# Replacements in a nanobody against an ABM domain-containing protein

The target, an ABM domain-containing protein: MVARLWHGVTLTAVADAYLAFLRERAVADYRATPGNLAVHILRRDEGRLSHFITLTHWQSRQAIEAFAGADITRAKYYPEDAGFLLEYEPTVQHYEIEAYPIADP

The starting nanobody (numbered sequentially, not by an antibody scheme): QLQLQESGPGLVKPSETLSLTCTVSGGSISSGGHLWGWIRQPPGKGLEWIGHINHWGISAYEPSLENRVTISVDTSKNQFSLKLSSVTAADTAVYYCARFRLIRKTLHRGQGTLVTVSS

Predicted complex (target, then binder):
């Protein structure tokens, strides 16, 4: 199981609109890709800047190729990102997942 | 290695426009993901952020300067620029161009160029 983590920054003034765009476009694309297991969008406001992280869980690196293309370390961007993103990590990090679910009492 | 080099006049008359260019080598503005901009240090004072721009042309400026400042990018020349209009003696400073990395809270700056505003 693989985690894919991307980080980007917007102005806080447009952060709500960016989140709505991510919900309508990026989340839908993630969830439609075979082998996607989870989608999390993390947000932290820091003054006039808003940090966004997409944290997605995948069955395998091969499953990510259907979303991101052959070089999965490259971030996927939409034309609309030019209206929102000030800065972003152009190289996406991937992590092997070892999970420790909380057992029922 | 990333190199940033400021160029432009070192002397500007009051009320005129200060104009500087930053030439980027060892990296590419058009590859995206980063912010490019300007900071300055007036004599005896700390560093002041002026503004930045990304390769799409999305800019942000220091509020006190916003009405007088324009930062532009020319990705075909791998350059970005500063124009600061209606200068006074208070705008005398060492001006640095920089690449900003807000995610990592770091910057890479050039050597700086002194601009003196004098009659």
């Amino acid at each position: 199981m693989v985690a894919r983590l991307w980080h980007g920054v917007t102005l806080t003034a447009v952060a709500d609109a960016y989140l709505a765009f991510l919900r309508e476009r990026a989340v839908a694309d993630y969830r439609a890709t075979p082998g996607n297991l989870a989608v999390h969008i993390l947000r932290r406001d820091e003054g006039r800047l808003s940090h966004f992280i997409t944290l997605t869980h995948w069955q395998s690196r091969q499953a990510i190729e259907a979303f991101a293309g052959a070089d999965i370390t490259r971030a996927k961007y939409y034309p609309e990102d030019a209206g929102f993103l000030l800065e972003y990590e152009p190289t996406v990090q991937h992590y092997e997942i070892e999970a420790y679910p909380i057992a029922d009492p | 290695q990333l190199q940033l080099q400021e160029s432009g006049p070192g002397l500007v008359k009051p009320s005129e426009t200060l104009s500087l260019t930053c030439t980027v080598s060892g990296g590419s503005i058009s590859s995206g993901g980063h912010l490019w901009g300007w900071i300055r240090q007036p004599p005896g004072k700390g560093l002041e952020w002026i503004g930045h721009i990304n390769h799409w042309g999305i800019s942000a400026y220091e509020p006190s300067l916003e009405n007088r400042v324009t930062i532009s990018v020319d990705t075909s020349k791998n350059q970005f620029s500063l124009k600061l209009s209606s200068v006074t003696a208070a705008d005398t400073a060492v001006y640095y161009c920089a690449r900003f990395r807000l995610i990592r809270k770091t910057l890479h700056r050039g050597q700086g160029t002194l601009v003196t505003v004098s009659s």

All structures and binding outcomes here were computed rather than measured.

## A60D

The first candidate put aspartate in place of the binder's A60, a CDR2 residue with no consistent target contact. Compared with the starting design, A60D produced tighter predicted binding and became the current lead.

D60 lay against target L11 and formed a salt bridge with target R48, while binder I58 picked up target L86. The longer side chain probably reached a patch that alanine could not.

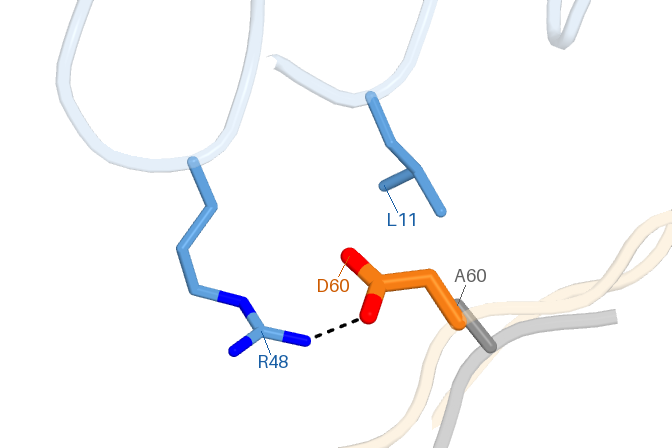
A60D beside target L11 and R48, with the old side chain gray, the new one orange and target residues blue. The close-ups each come from a single predicted structure, whose polar contacts are dashed; the description keeps to bonds found in a majority of the models.

## L102K and I103T

In the binder's CDR3, L102 rested on target L49 and E87, and I103 on target H7, V9, E87, Y88 and E89. Both hydrogen-bonded to E87 through their backbones. Adding L102K and I103T was predicted to make binding far weaker, so the lead stood.

No reliable bound arrangement emerged. Putting charge and polarity against nonpolar L49 and V9 may have been costly, but neither replacement could be blamed alone.

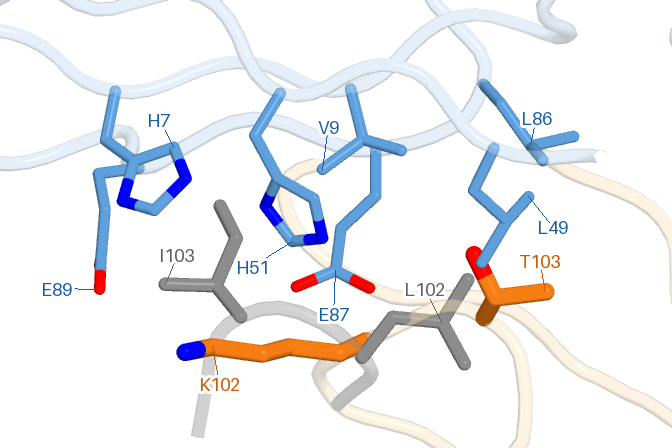
L102K and I103T laid onto the earlier design's pose, near target H7, V9, L49 and E87.

## H34G and I58N

Binder H34, in CDR1, had no lasting target contact, while I58, in CDR2, sat against target G83 and L86. Relative to the current lead, H34G with I58N seemed to favor complex formation in the predictions, and both were carried forward.

N58 hydrogen-bonded to the backbone of target A82 and L85, and G34 just grazed target E87. Binder W56 gained contact with target L85, though binder G33 lost a hydrogen bond to target Y88. The benefit could have come from the new bonds or from glycine letting CDR1 settle differently.

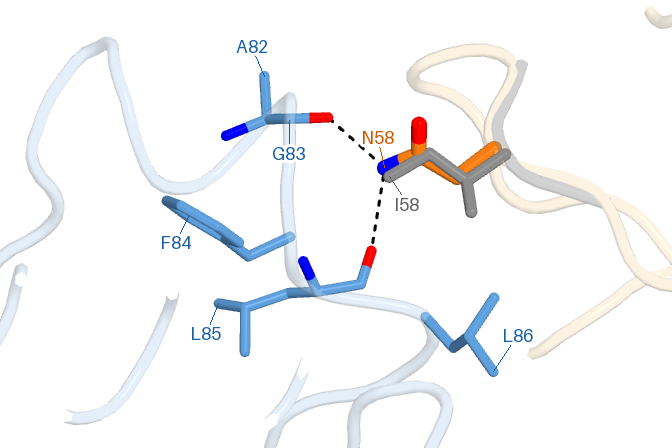
I58N beside target A82, G83, L85 and L86.

## G32I and I103N

This candidate enlarged binder G32, which only brushed target Y88, and put a polar amide at I103, which lay across target H7, V9 and E87 through E89. In the model, G32I with I103N rendered the binder less sticky, and the pair was dropped.

I32 hardly reached target P90. N103 hydrogen-bonded to target H7 and E89 but no longer covered V9, and binder R104 lost its salt bridge to E89. The new polar contacts may not have repaid those losses.

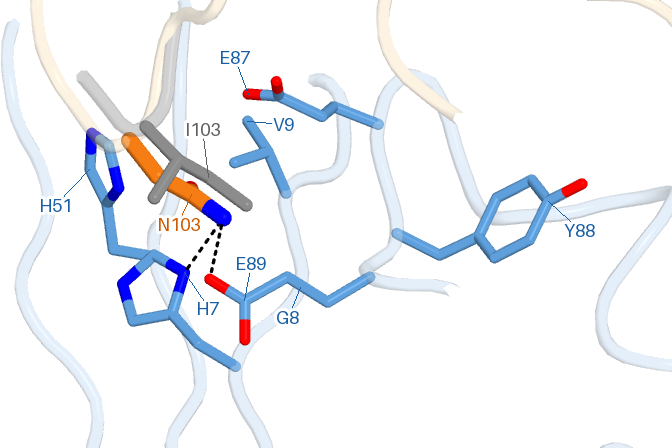
I103N among target H7, V9, E87 and E89.

## W56E

The binder's W56 spread its large ring over target D81, A82, L85 and Y88. The predicted effect of replacing it with glutamate was positive, and W56E joined the lead.

E56 still touched A82 and Y88 and added a hydrogen bond to Y88. Binder G32 also paired backbone to backbone with Y88, although other contacts lapsed, including a salt bridge from binder R101 to target E87. This edge of the site may suit a flexible polar group better than a bulky ring.

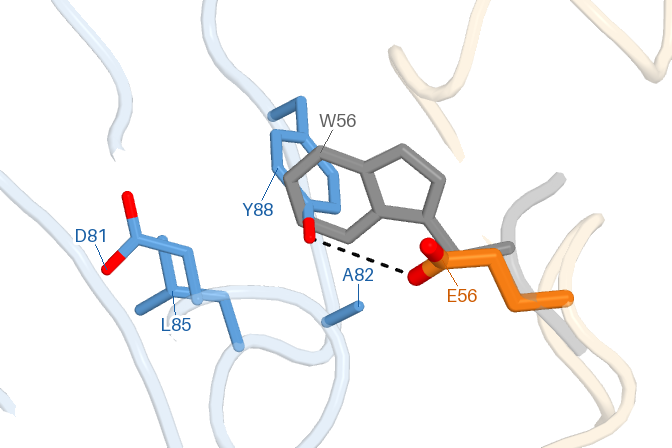
W56E next to target D81, A82, L85 and Y88.

## D60L and I103L

At this stage, binder D60 held its salt bridge with target R48, and binder I103 leaned on target H7 and E87. Once leucine occupied both positions, predicted affinity was higher, making this the current lead.

L60 traded the salt bridge for packing against target L11 and R48, and binder Y61 and P63 also engaged R48. L103 covered target H7, G8, V9 and E87 while keeping its backbone hydrogen bond to E87. Better nonpolar fit was plausible at both sites, though their shares could not be separated.

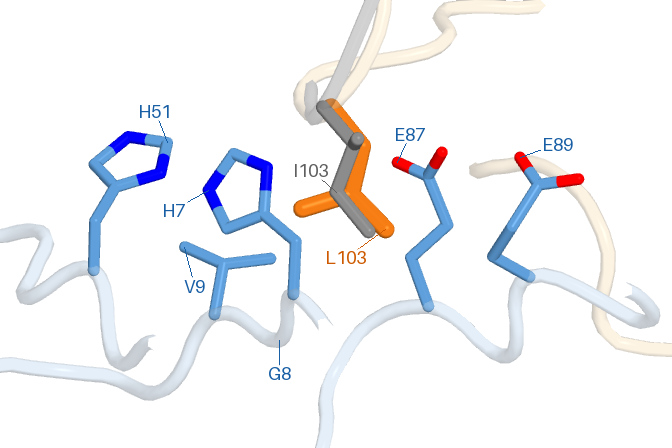
I103L against target H7, G8, V9 and E87.

## L60F

Next, phenylalanine replaced the binder's L60, which nestled against target L11 and R48. Compared with the current lead, L60F produced far looser predicted binding and was set aside.

F60 touched target L11, L49 and L86 but left R48. The rigid ring probably could not lie along the nonpolar stem of that arginine as leucine had, so extra hydrophobic surface did not help.

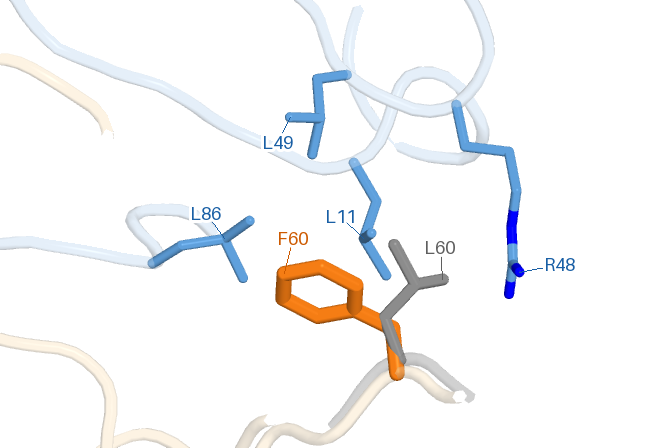
L60F among target L11, R48, L49 and L86.

## G34T and R104D

Binder G34 made only glancing contact with target E87, whereas R104, in CDR3, formed a salt bridge with target E89. Adding G34T and R104D was expected to make binding much weaker, and neither was kept.

The candidate could not be placed on the target with confidence. Aspartate would plausibly repel E89, but threonine might also have strained CDR1, since glycine allows backbone shapes that other residues resist.

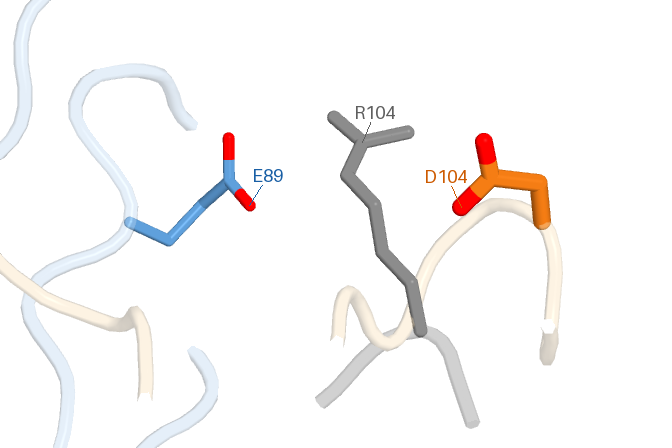
R104D laid onto the earlier design's pose, near target E89.

## N58I

By now, binder N58 only skimmed target A82, L85 and L86, and this candidate restored the starting isoleucine. Relative to the current lead, N58I appeared to favor the modelled complex, and it was adopted.

I58 settled against target L11 and L86. With asparagine's hydrogen bonds already gone, a nonpolar side chain probably made better use of these leucines. This hinted that H34G had driven the earlier paired gain, although the surroundings had changed since then.

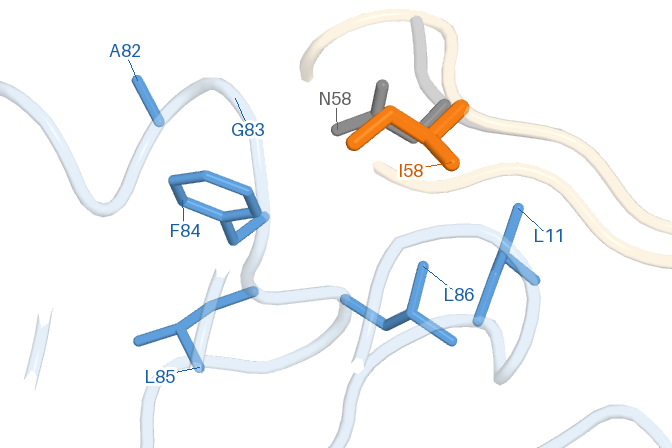
N58I near target L11, A82, L85 and L86.

## N54M and L103M

The binder's N54, in CDR2, hydrogen-bonded to the backbone of target L85 and L86, while its L103 covered target H7, G8, V9 and E87. Methionine at both positions rendered the binder far less sticky in the prediction, leaving the lead unchanged.

M54 touched L86 but could not reproduce the amide's hydrogen bonds. M103 kept its packing yet lost the backbone bond to E87, and binder I58 came away from target L11 and L86. Lost hydrogen bonding at either site could have loosened the interface.

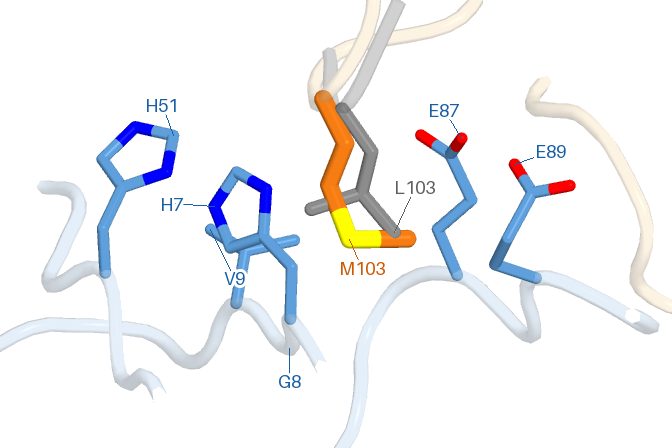
L103M beside target H7, V9, E87 and E89.

## L60G

Glycine removed the binder side chain that lay against target L11 and R48. The computed effect of L60G on binding was strongly negative, so leucine stayed.

G60 made no persistent contact with the target. As a lone replacement, it suggested that leucine's packing mattered considerably, though added backbone flexibility may have contributed.

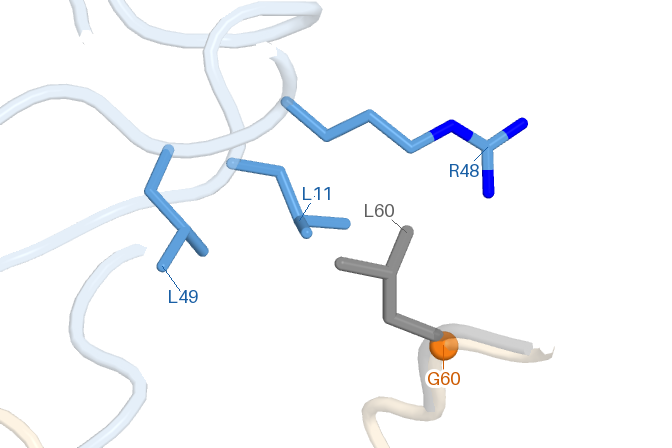
L60G near target L11, R48 and L49.

## L35Y and R101K

Binder L35, in CDR1, rested on target L86, and binder R101, in CDR3, scarcely met target E87. With L35Y and R101K in the sequence, predicted affinity was far lower, and both were discarded.

There was no trustworthy pose to explain why. Tyrosine may have been too large for the space beside L86, but a role for the lysine could not be excluded.

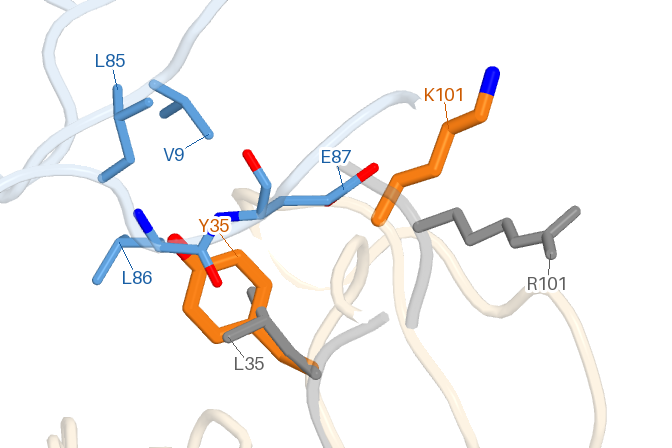
L35Y and R101K laid onto the earlier design's pose, near target V9, L85, L86 and E87.

## L103F

This candidate placed a ring at binder L103, which fitted against target H7, G8, V9 and E87. Compared with the current lead, L103F gave looser modelled binding and was not retained.

F103 kept those neighbors and reached target E89, but its backbone no longer hydrogen-bonded to E87. The added bulk probably nudged the loop out of position.

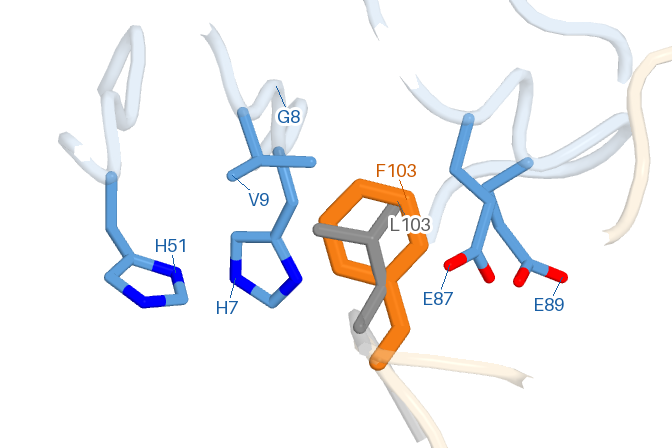
L103F against target H7, G8, V9, E87 and E89.

## R104K

Lysine replaced binder R104, the salt-bridge partner of target E89. Adding R104K was predicted to make binding about the same, and the lead kept its arginine.

K104 only lightly touched target E87 and E89. A positive charge near these acidic residues may have been enough, even without a well-formed salt bridge.

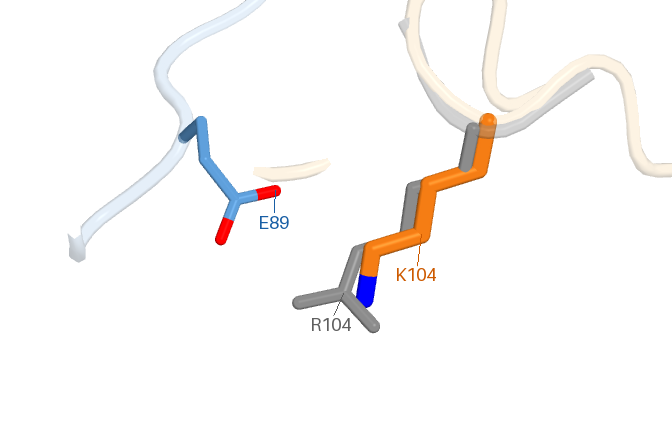
R104K beside target E89.

## L60P

Proline took the place of binder L60, the neighbor of target L11 and R48. Relative to the current lead, L60P was predicted to disfavor complex formation, and it was passed over.

P60 made a backbone hydrogen bond to R48 and touched target L49, but gave up L11. Binder L35, N54 and E56 also lost contacts, suggesting that proline's constrained backbone shifted the wider interface.

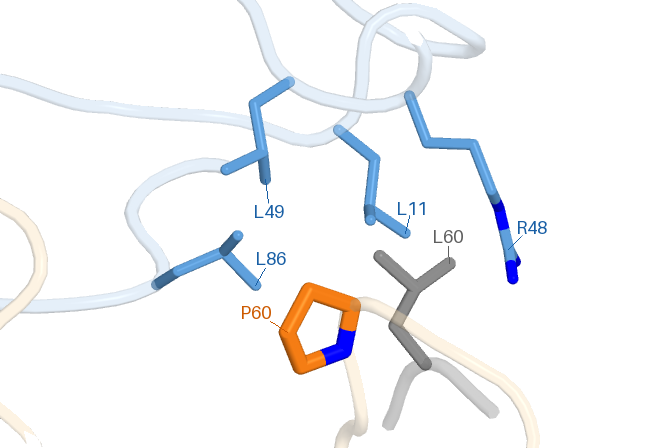
L60P among target L11, R48, L49 and L86.

## E56F and I58N

Binder E56 lay against target A82, and binder I58 against target L11 and L86. In the model, E56F with I58N left the binder much less sticky, so the lead held.

F56 still touched only A82. N58 hydrogen-bonded to that residue's backbone but abandoned the leucines, and binder H55 lost contact with target Y88. The result fitted the earlier single replacements at these positions, without showing which change cost more.

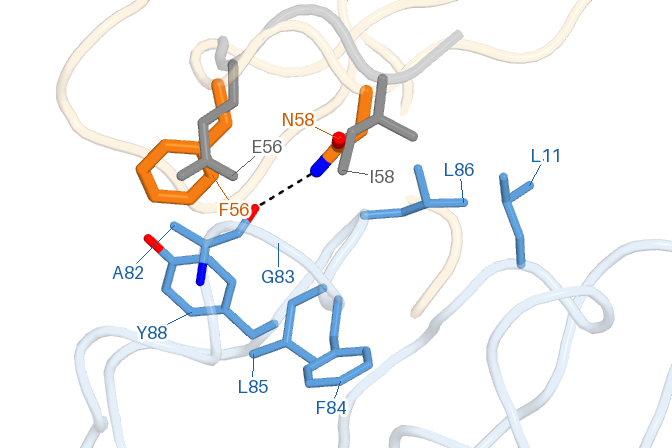
E56F and I58N near target L11, A82, L86 and Y88.

## The best design and what this target wants

The best design was the lead established by N58I, with far better predicted binding than the start. It carried H34G, W56E, A60L and I103L, with position 58 back at isoleucine.

Its sequence: QLQLQESGPGLVKPSETLSLTCTVSGGSISSGGGLWGWIRQPPGKGLEWIGHINHEGISLYEPSLENRVTISVDTSKNQFSLKLSSVTAADTAVYYCARFRLLRKTLHRGQGTLVTVSS

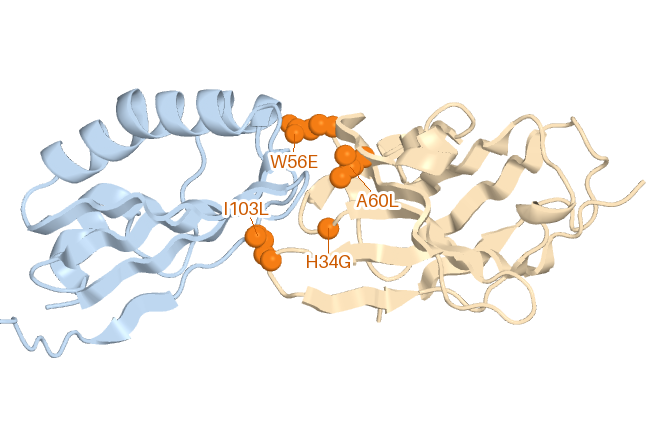
The final complex, with the target pale blue, the binder pale orange and side chains that differ from the start shown as orange spheres.

The predictions favored medium-sized aliphatic side chains at the heart of the interface. In CDR2, that meant I58 against target L11 and L86, and L60 against target L11 and R48. In CDR3, it meant L102 on target V9 and L49, and L103 along target H7 to V9, both with backbone hydrogen bonds to target E87. CDR1 added L35 on target L86.

Around that core, the favored binder kept polar partners: N54 for the backbone of target L85 and L86, glutamate rather than tryptophan at 56, and arginine or lysine at 104 near target E89. It also had glycine at 34 and at 32, whose backbone paired with target Y88. Binder positions 32, 34, 35, 54 and 102 were only changed in pairs, so their individual needs remained less certain.

The predictions argued against aromatic rings at binder positions 60 and 103, and against glycine or proline at 60. More tentatively, they disfavored polar residues at 102 and 103, an acid at 104, and extra bulk at 35. Overall, they rewarded side chains that filled the nonpolar patches while leaving the backbone hydrogen bonds intact.